Biochemist: A protein surface made largely of strands poses a chemical problem: a binder has to cover exposed side chains while replacing the hydrogen bonds that polar groups make with water. Here that surface belongs to a Staphylococcus bacteriocin transporter, possibly just one domain of it, and the binder is a nanobody.

The target sequence is: MKKYVARTIIIATLLLGMGTTTIANAYEWAEGGKWSHGIGSTYVWSYYTHNSYGHDSTAIGKYRSDSGYTTAGKQARASAKKAWWGNQAYYRVY

The starting nanobody is: QVQLQESGGGLVQPGGSLRLSCAASGTDFDIPEMGWYRQAPGKERELVASINYNGDADYAESVEGRFTISRDNVKNTLYLQMNSLKPEDTAMYYCRDDANDSWGQGTQVTVSS

Here is the predicted structure of the unmutated complex.
């Protein structure tokens, strides 16, 4: 039996010199859940909450950060120190 | 909505110590990326220290080795332990939730003999 239906969305963060600002209060609805992602002063992050299914999130900066499996209704959190370029944020719904 | 309230500022002699606190309140404790910023008169606001949900901290070069950022998930509180204070550390100190772009009101730190 499959434990989850996974979808991975790669958001390539465009590095534009001064690069990025924190996306304040910016949640977007993604696959039926709330996804907050972005690059701030120090970190790249991916936070995801799905109220019906298990889920997780991943952030890739200077290193990979994984939330691990997160039960419905709880926020999955991942963040890493941001890289010069190529920062990425993902979520997955099971 | 996350609300932030700083405390712990004050007047201290050079070489002294202070511990700043930032109480976070809201429906859930979901503060992921937190930071302390400061602004001295006539200067731009600058990042002093930041910490993510995992406790990975980063520091401005000017405070490295003297300041320690930490968080207490039970109390929903962010701390900045400031040791070996110098007159150059005099500023209004703000805590910020980077993910939600929320700022506290600030607490004044004055280092003077």
């Amino acid at each position: 039996m499959k434990k989850y239906v996974a979808r991975t969305i790669i958001i390539a963060t465009l590095l534009l010199g001064m690069g990025t600002t924190t996306i304040a209060n910016a949640y977007e609805w993604a696959e039926g859940g709330k996804w907050s992602h972005g690059i701030g002063s120090t970190y790249v992050w991916s936070y995801y909450t799905h109220n019906s299914y298990g889920h997780d999130s991943t952030a890739i900066g200077k290193y990979r950060s994984d939330s691990g499996y997160t039960t419905a209704g709880k926020q999955a959190r991942a963040s890493a120190k941001k890289a010069w370029w190529g920062n990425q944020a993902y979520y997955r719904v099971y | 909505q996350v609300q932030l309230q700083e405390s712990g500022g004050g007047l201290v002699q050079p070489g002294g110590s202070l511990r700043l606190s930032c109480a976070a309140s809201g429906t859930d404790f979901d503060i992921p990326e937190m930071g302390w910023y400061r602004q001295a008169p006539g200067k731009e606001r600058e990042l002093v220290a930041s910490i993510n949900y995992n406790g990975d901290a980063d520091y401005a070069e000017s405070v490295e080795g003297r300041f320690t950022i930490s968080r207490d998930n039970v109390k929903n509180t962010l701390y900045l332990q400031m040791n070996s204070l110098k007159p150059e550390d005099t500023a209004m100190y703000y805590c910020r939730d980077d993910a939600n772009d929320s700022w506290g009101q600030g607490t004044q730190v004055t280092v003077s003999s």

Numbering is sequential along each chain and follows no antibody scheme. How are the mutants judged?

Structural biologist: All structures and effects are computed predictions, with no experimental confirmation. Each mutant is made from, and compared with, the parent sequence, meaning the best design so far.

Biochemist: What does Pro32→Leu/Asn52→Gly do?

Structural biologist: The predicted effect is negative. In the parent sequence, Pro32 in CDR1 rests against target Tyr47, while Asn52 in CDR2 lies on target Tyr43 and hydrogen-bonds to target Ser79. The mutant cannot be placed reliably on the target. Losing a proline and gaining a glycine could each loosen a loop, but this pair doesn't separate their effects.

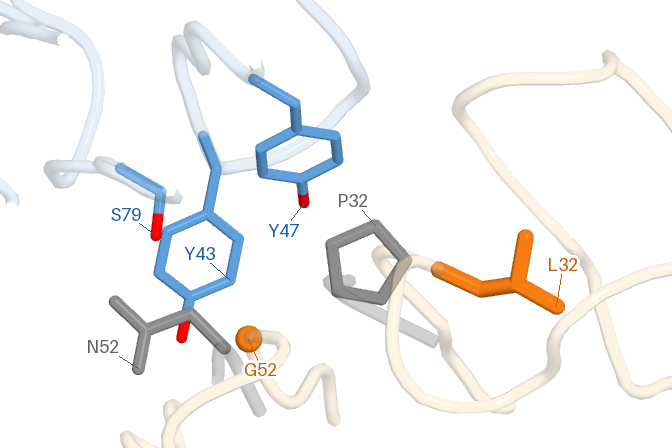
Pro32→Leu/Asn52→Gly is shown near target Tyr43, Tyr47 and Ser79, with old side chains gray, new ones orange and target residues blue. Throughout, dashed lines are the polar contacts of just the one model drawn; the text counts only contacts that most of the models share.

Biochemist: And Ile51→Pro/Asp56→Leu, both in CDR2?

Structural biologist: That is expected to hurt. Ile51 only grazes target Tyr43, and Asp56 makes a backbone hydrogen bond with the same residue. No dependable complex emerges for the mutant. Proline removes a backbone NH and leucine removes a charge, so either might disturb how CDR2 sits.

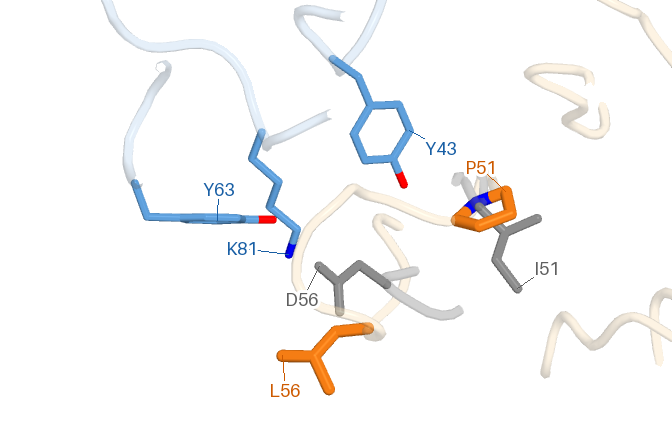
Ile51→Pro/Asp56→Leu is laid onto the parent's pose beside target Tyr43, Tyr63 and Lys81.

Biochemist: How about Asp30→Ser/Glu33→Asp in CDR1?

Structural biologist: The predicted effect is positive, and this mutant becomes the parent sequence. Position 30 trades a salt bridge with target Arg77 for a hydrogen bond. Asp33 keeps the contact that glutamate has with target Tyr43 and adds hydrogen bonds to target Tyr47 and Ser79. Being one methylene shorter may put its carboxylate where both hydroxyls can reach it, though the credit belongs to the pair of mutations. The binder's Asn52 also gains backbone-mediated hydrogen bonds with target Tyr43 and Ser79, and its Asp56 now touches target Lys81.

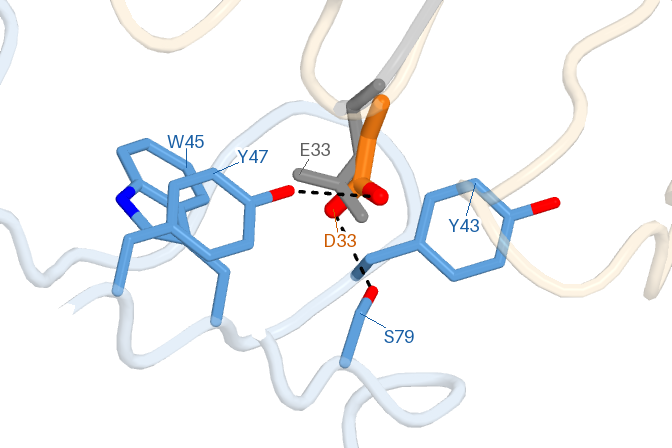
Glu33→Asp is shown with target Tyr43, Trp45, Tyr47 and Ser79.

Biochemist: What happens with Asn52→Leu?

Structural biologist: It is expected to hurt badly. Asn52 lies against target Tyr43 and hydrogen-bonds to the backbone of target Ser79, and with leucine the docking becomes uncertain. The two side chains are similar in size, which suggests that the amide's hydrogen bonding is what matters.

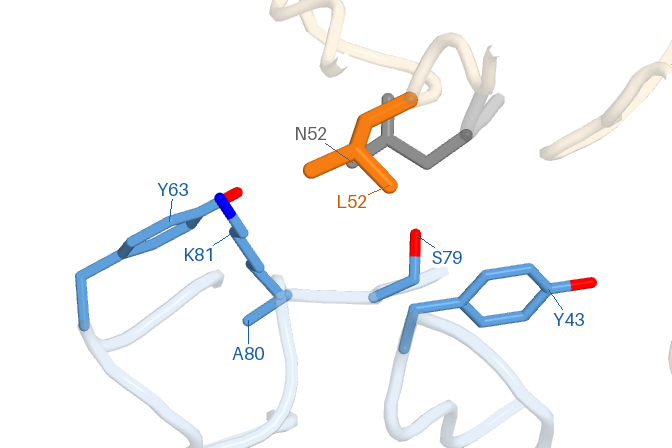
Asn52→Leu is shown among target Tyr43, Tyr63, Ser79, Ala80 and Lys81.

Biochemist: And Ala99→Pro in CDR3?

Structural biologist: The predicted effect is strongly positive, so Pro99 joins the parent sequence. Alanine touches target Trp45, whereas proline spans both Trp45 and Tyr47. Its ring suits aromatic faces and restricts the backbone, which may steady the loop. Further off, the binder's Phe29 meets target Gln75, and its Ser30 and Ile31 form backbone hydrogen bonds with target Arg77, although its Asp56 leaves target Lys81.

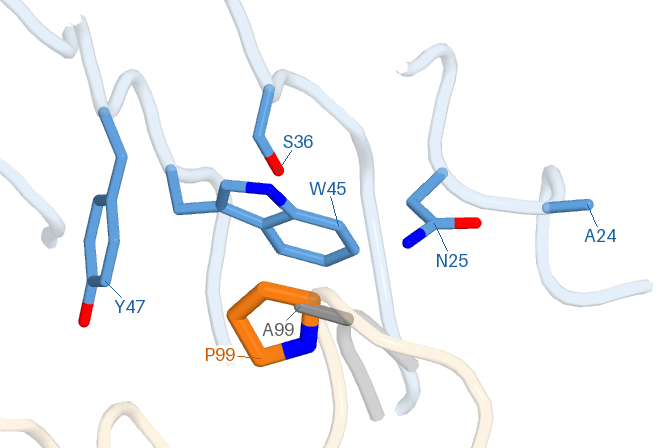
Ala99→Pro is shown with target Ser36, Trp45 and Tyr47.

Biochemist: What about Pro32→Leu by itself?

Structural biologist: It has a large negative predicted effect. Pro32 sits on target Tyr47, and the leucine mutant has no trustworthy placement. Leucine is hydrophobic too, so the proline probably contributes through its compact shape or its hold on the CDR1 backbone.

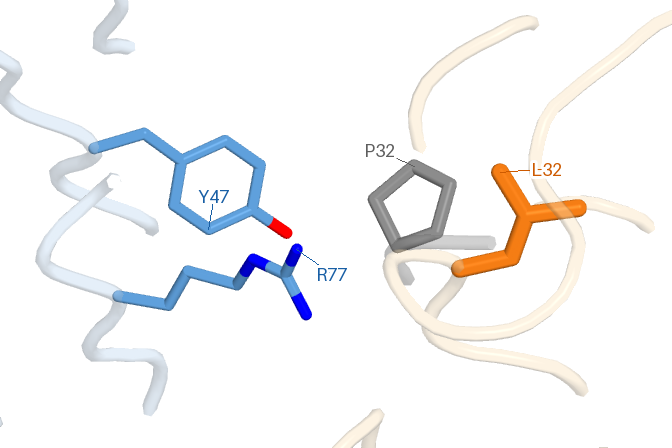
Pro32→Leu is shown beside target Tyr47 and Arg77.

Biochemist: How does Ile31→Leu/Ser50→Leu fare?

Structural biologist: The pair is expected to hurt a great deal. Ile31 in CDR1 has a backbone hydrogen bond with target Arg77. Ser50 in CDR2 nestles against target Thr42 and Tyr43, hydrogen-bonding with both. The mutant's position is unresolved. Crowding at the small serine's site is plausible, but position 31 could contribute.

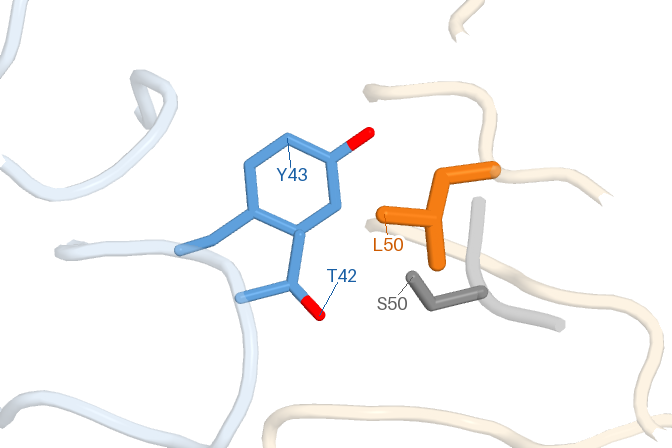
Ser50→Leu is shown against target Thr42 and Tyr43.

Biochemist: And Tyr53→Arg/Asp101→Val?

Structural biologist: The predicted effect is strongly negative. Tyr53 in CDR2 lies along target Arg77, Ala78 and Ser79 and hydrogen-bonds to the Arg77 backbone, while Asp101 in CDR3 has no consistent partner. No convincing complex is predicted for the mutant. An arginine beside target Arg77 may be repelled, though that mutation isn't isolated here.

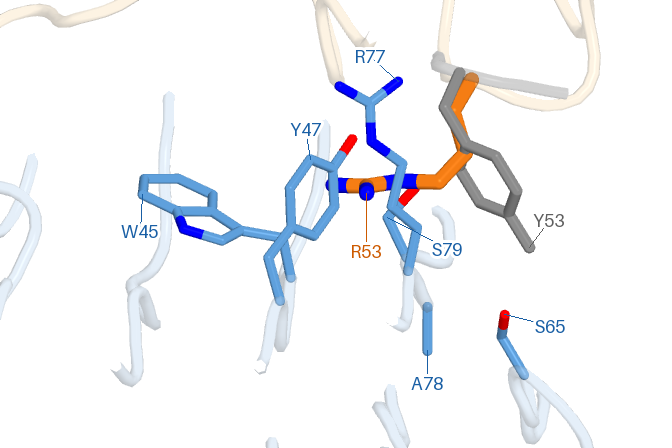
Tyr53→Arg is laid onto the parent's pose near target Ser65, Arg77, Ala78 and Ser79.

Biochemist: What does Asp58→Leu do in CDR2?

Structural biologist: It is expected to hurt severely. Leucine still touches target Thr42 and Lys81, as aspartate does, but cannot form the salt bridge to that lysine. I infer that this polar patch prefers an acidic neighbour to a hydrocarbon of similar shape.

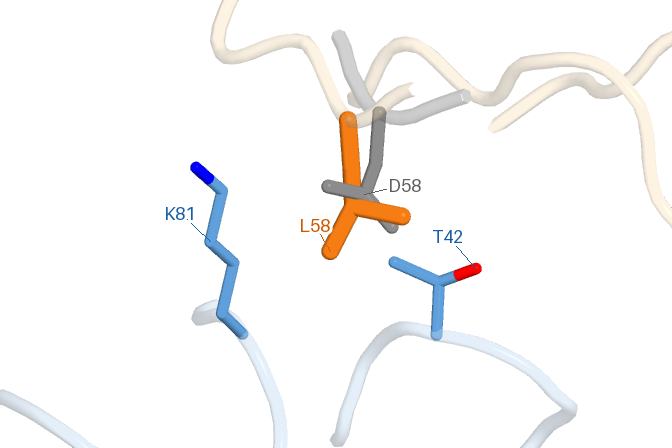
Asp58→Leu is shown with target Thr42 and Lys81.

Biochemist: What about Tyr53→Trp?

Structural biologist: Its predicted effect is negative. Tryptophan stays against target Arg77 but gives up the hydrogen bond to its backbone, along with the contacts to target Ala78 and Ser79. The binder also loses a hydrogen bond from Ser30 to target Arg77 and the packing of Ser50 against target Thr42. New contacts, from binder Asn54 to target Ser65 and binder Asp56 to target Lys81, apparently don't compensate. The larger ring seems to fit this strand less well.

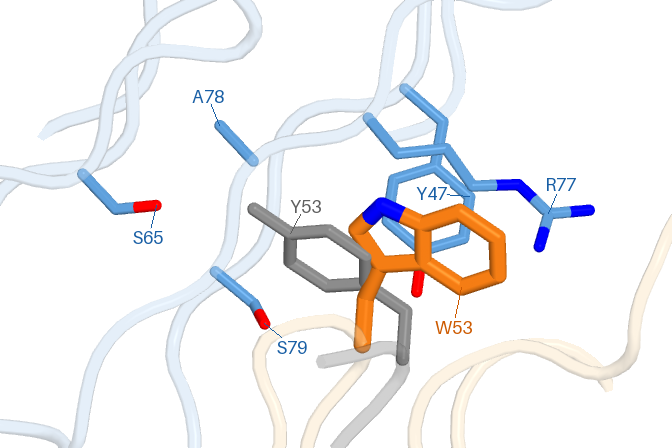
Tyr53→Trp is shown near target Ser65, Arg77, Ala78 and Ser79.

Biochemist: And Ile31→Tyr/Tyr53→Lys?

Structural biologist: That is expected to hurt greatly. Both original residues hydrogen-bond with target Arg77, and the mutant finds no well-defined orientation. Lysine replaces a flat ring with a flexible, positive chain near that arginine, while tyrosine adds bulk to CDR1. Either could be responsible.

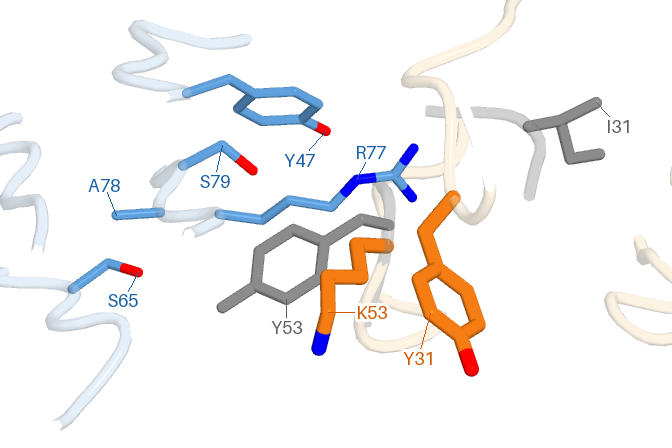
Ile31→Tyr/Tyr53→Lys is laid onto the parent's pose near target Tyr47, Arg77, Ala78 and Ser79.

Biochemist: How does Tyr53→Ser compare with the parent sequence?

Structural biologist: The predicted effect is negative and large. Serine touches target Arg77 and Ala78 and hydrogen-bonds with target Ser79, but the whole nanobody shifts. The binder's Pro32, Ser50 and Asn52 pick up contacts, while its Phe29 leaves target Gln75 and its Ser30 and Ile31 lose their backbone bonds with target Arg77. The tyrosine may hold the binder in an alignment that new hydrogen bonds can't make up for.

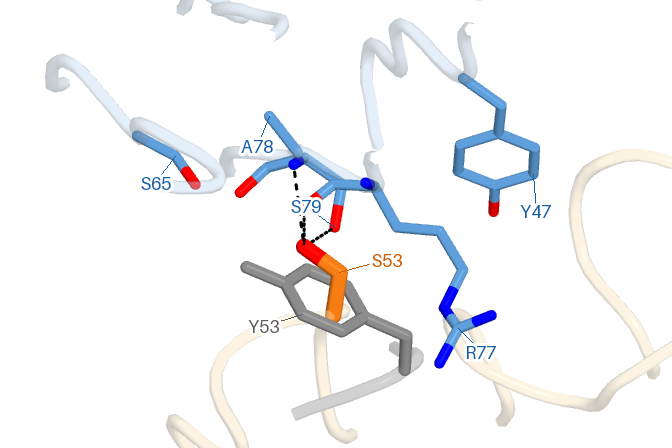
Tyr53→Ser is shown with target Arg77, Ala78 and Ser79.

Biochemist: What happens with Tyr53→Phe/Pro99→Phe?

Structural biologist: Together they are expected to hurt badly. Phe53 retains only the packing against target Arg77, and Phe99 touches target Trp45 without reaching Tyr47. Binder Phe29 also loses target Gln75, and binder Asp33 loses a backbone hydrogen bond with target Tyr47. The missing hydroxyl, the missing proline ring or both could account for it.

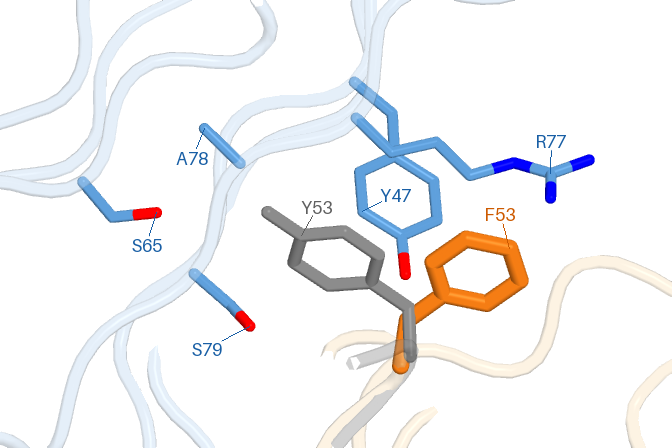
Tyr53→Phe is shown beside target Ser65, Arg77, Ala78 and Ser79.

Biochemist: And Asp98→Glu/Asp101→Leu in CDR3?

Structural biologist: This is expected to help, and both mutations enter the parent sequence. Position 98 stays marginal, going from brushing target Tyr43 and Trp45 to brushing only Trp45. Where Asp101 has no stable contact, Leu101 settles against target Ala24, Asn25, Ala26 and Trp45. Covering that largely nonpolar patch is the likelier explanation, though the leucine isn't tested alone. Binder Asp33 gains packing against target Tyr47, and framework Leu47 against target Ser41. Target Lys81 regains contact with binder Asp56 but loses its salt bridge with binder Asp58.

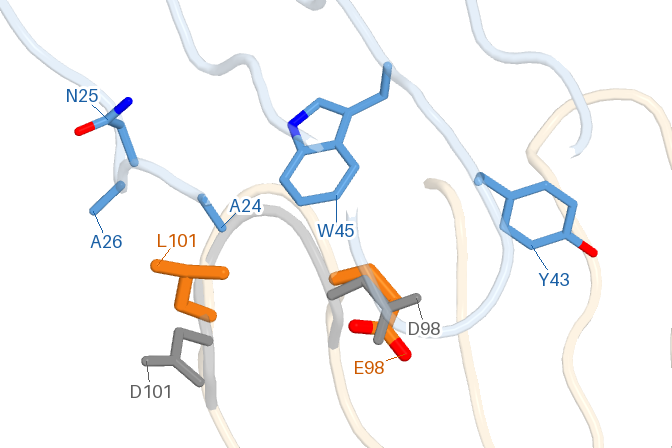
Asp98→Glu/Asp101→Leu is shown with target Ala24, Asn25, Ala26, Tyr43 and Trp45.

Biochemist: What does Asn52→Phe do?

Structural biologist: A strongly negative effect is predicted. Asn52 fits against target Tyr43 and hydrogen-bonds to target Ser79, whereas the mutant cannot be docked with any certainty. As with leucine, a nonpolar side chain seems unable to stand in for the amide, and the ring may also be too bulky.

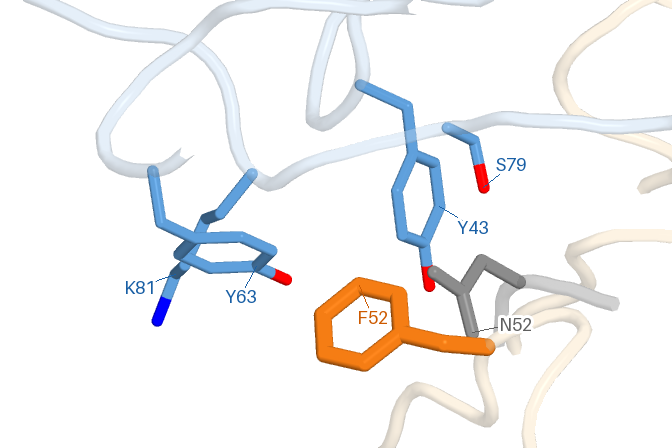
Asn52→Phe is shown among target Tyr43, Tyr63, Ser79 and Lys81.

Biochemist: How about Asp58→Glu?

Structural biologist: The predicted effect is about neutral, and the parent sequence keeps Asp58. Glutamate retains the contact with target Thr42, but neither it nor binder Asp56 packs against target Lys81 any longer. Set beside the leucine mutant, this suggests that acidic or polar character matters more here than exact length.

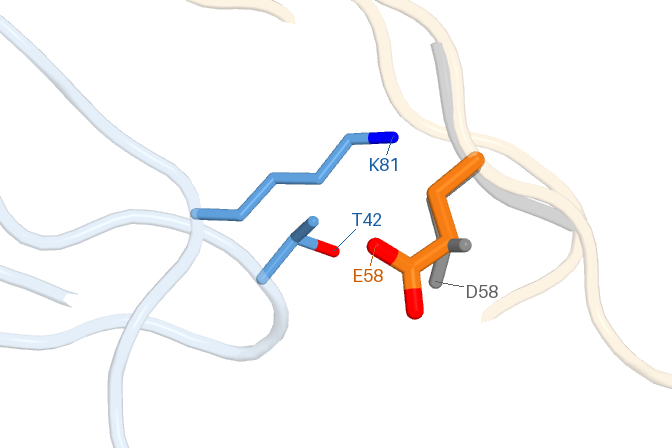
Asp58→Glu is shown beside target Thr42 and Lys81.

Biochemist: And Asp33→Ile/Asp58→Leu?

Structural biologist: That combination is expected to hurt severely. Isoleucine cannot reproduce the side-chain hydrogen bonds from Asp33 to target Tyr47 and Ser79, and leucine removes the acid beside target Thr42 and Lys81. The mutant has no reliable bound arrangement. Since Asp58→Leu is already damaging in an earlier parent sequence, the isoleucine's share is unknown.

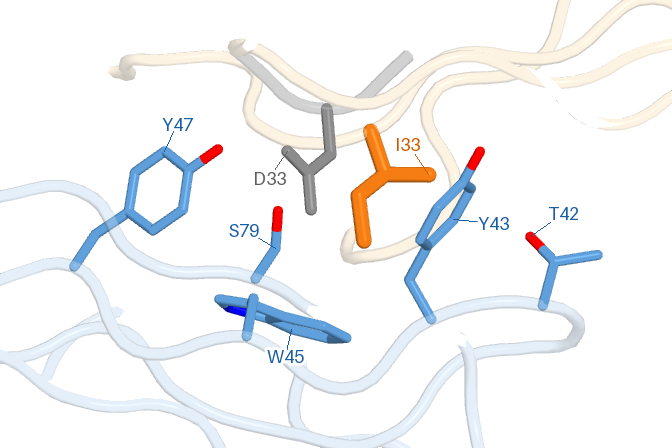
Asp33→Ile is shown with target Tyr43, Trp45, Tyr47 and Ser79.

Biochemist: What about Asp33→Glu/Leu101→Asp?

Structural biologist: The predicted effect is negative, so the parent sequence stands. Glu33 still hydrogen-bonds to target Tyr47 and Ser79, so the longer acid can reach them in this setting, but the backbone bond with Tyr47 goes. Asp101 merely skims target Asn25, giving up the patch that leucine covers.

The binder also loses the contacts of Leu47 with target Ser41, Tyr53 with target Ser65, and Pro99 with target Ser36. In return, its Asp58 recovers the salt bridge to target Lys81, and its Glu98 reaches target Gly40 and Ser41. Lost nonpolar packing is a plausible cause, but the two mutations aren't separated.

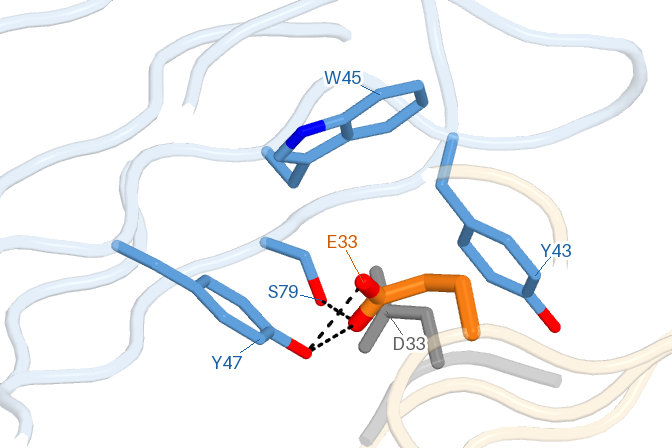
Asp33→Glu is shown near target Tyr43, Trp45, Tyr47 and Ser79.

Biochemist: Which design comes out best overall?

Structural biologist: The one carrying Asp30→Ser/Glu33→Asp/Asp98→Glu/Ala99→Pro/Asp101→Leu. Relative to the start, the predicted effect is strongly positive, and the interface is modelled with confidence.

Its sequence is: QVQLQESGGGLVQPGGSLRLSCAASGTDFSIPDMGWYRQAPGKERELVASINYNGDADYAESVEGRFTISRDNVKNTLYLQMNSLKPEDTAMYYCRDEPNLSWGQGTQVTVSS

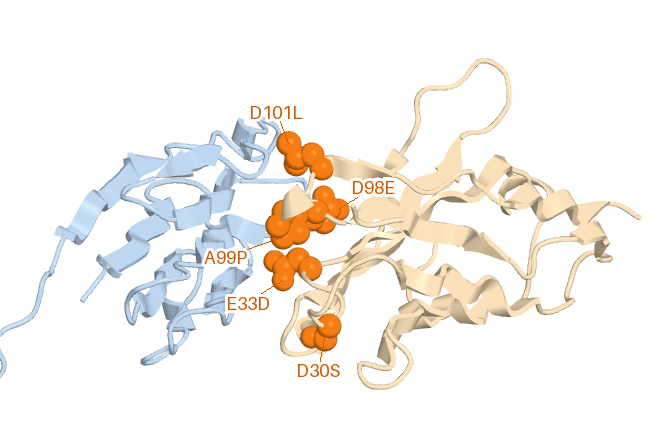
The whole final complex is shown with the target pale blue, the binder pale orange and the side chains that differ from the start as orange spheres.

Biochemist: So what does this target want from a binder?

Structural biologist: In CDR3, the predictions favor nonpolar side chains of the appropriate shape. Proline at 99, across target Trp45 and Tyr47, is the one gain traced to a single mutation. Leucine at 101 appears to suit the patch around target Ala24, Ala26 and Trp45, though that evidence comes from paired mutations.

In CDR1, they favor proline at 32 against target Tyr47, and serine at 30 together with aspartate at 33, offering hydrogen bonds to target Arg77, Tyr47 and Ser79. In CDR2, they favor asparagine at 52 between target Tyr43 and Ser79, tyrosine at 53 along target Arg77 to Ser79, and either acid at 58 near target Thr42 and Lys81. A small polar residue at 50 is probably worth keeping too.

They argue against hydrophobic replacements at 52 and 58, leucine at 32, and exchanging the tyrosine at 53 for a larger ring or a small side chain. Positive charge at 53 also looks unfavorable, with less certainty. Overall, the predictions favor a binder that keeps its polar contacts along the target's strands and adds nonpolar packing around target Trp45.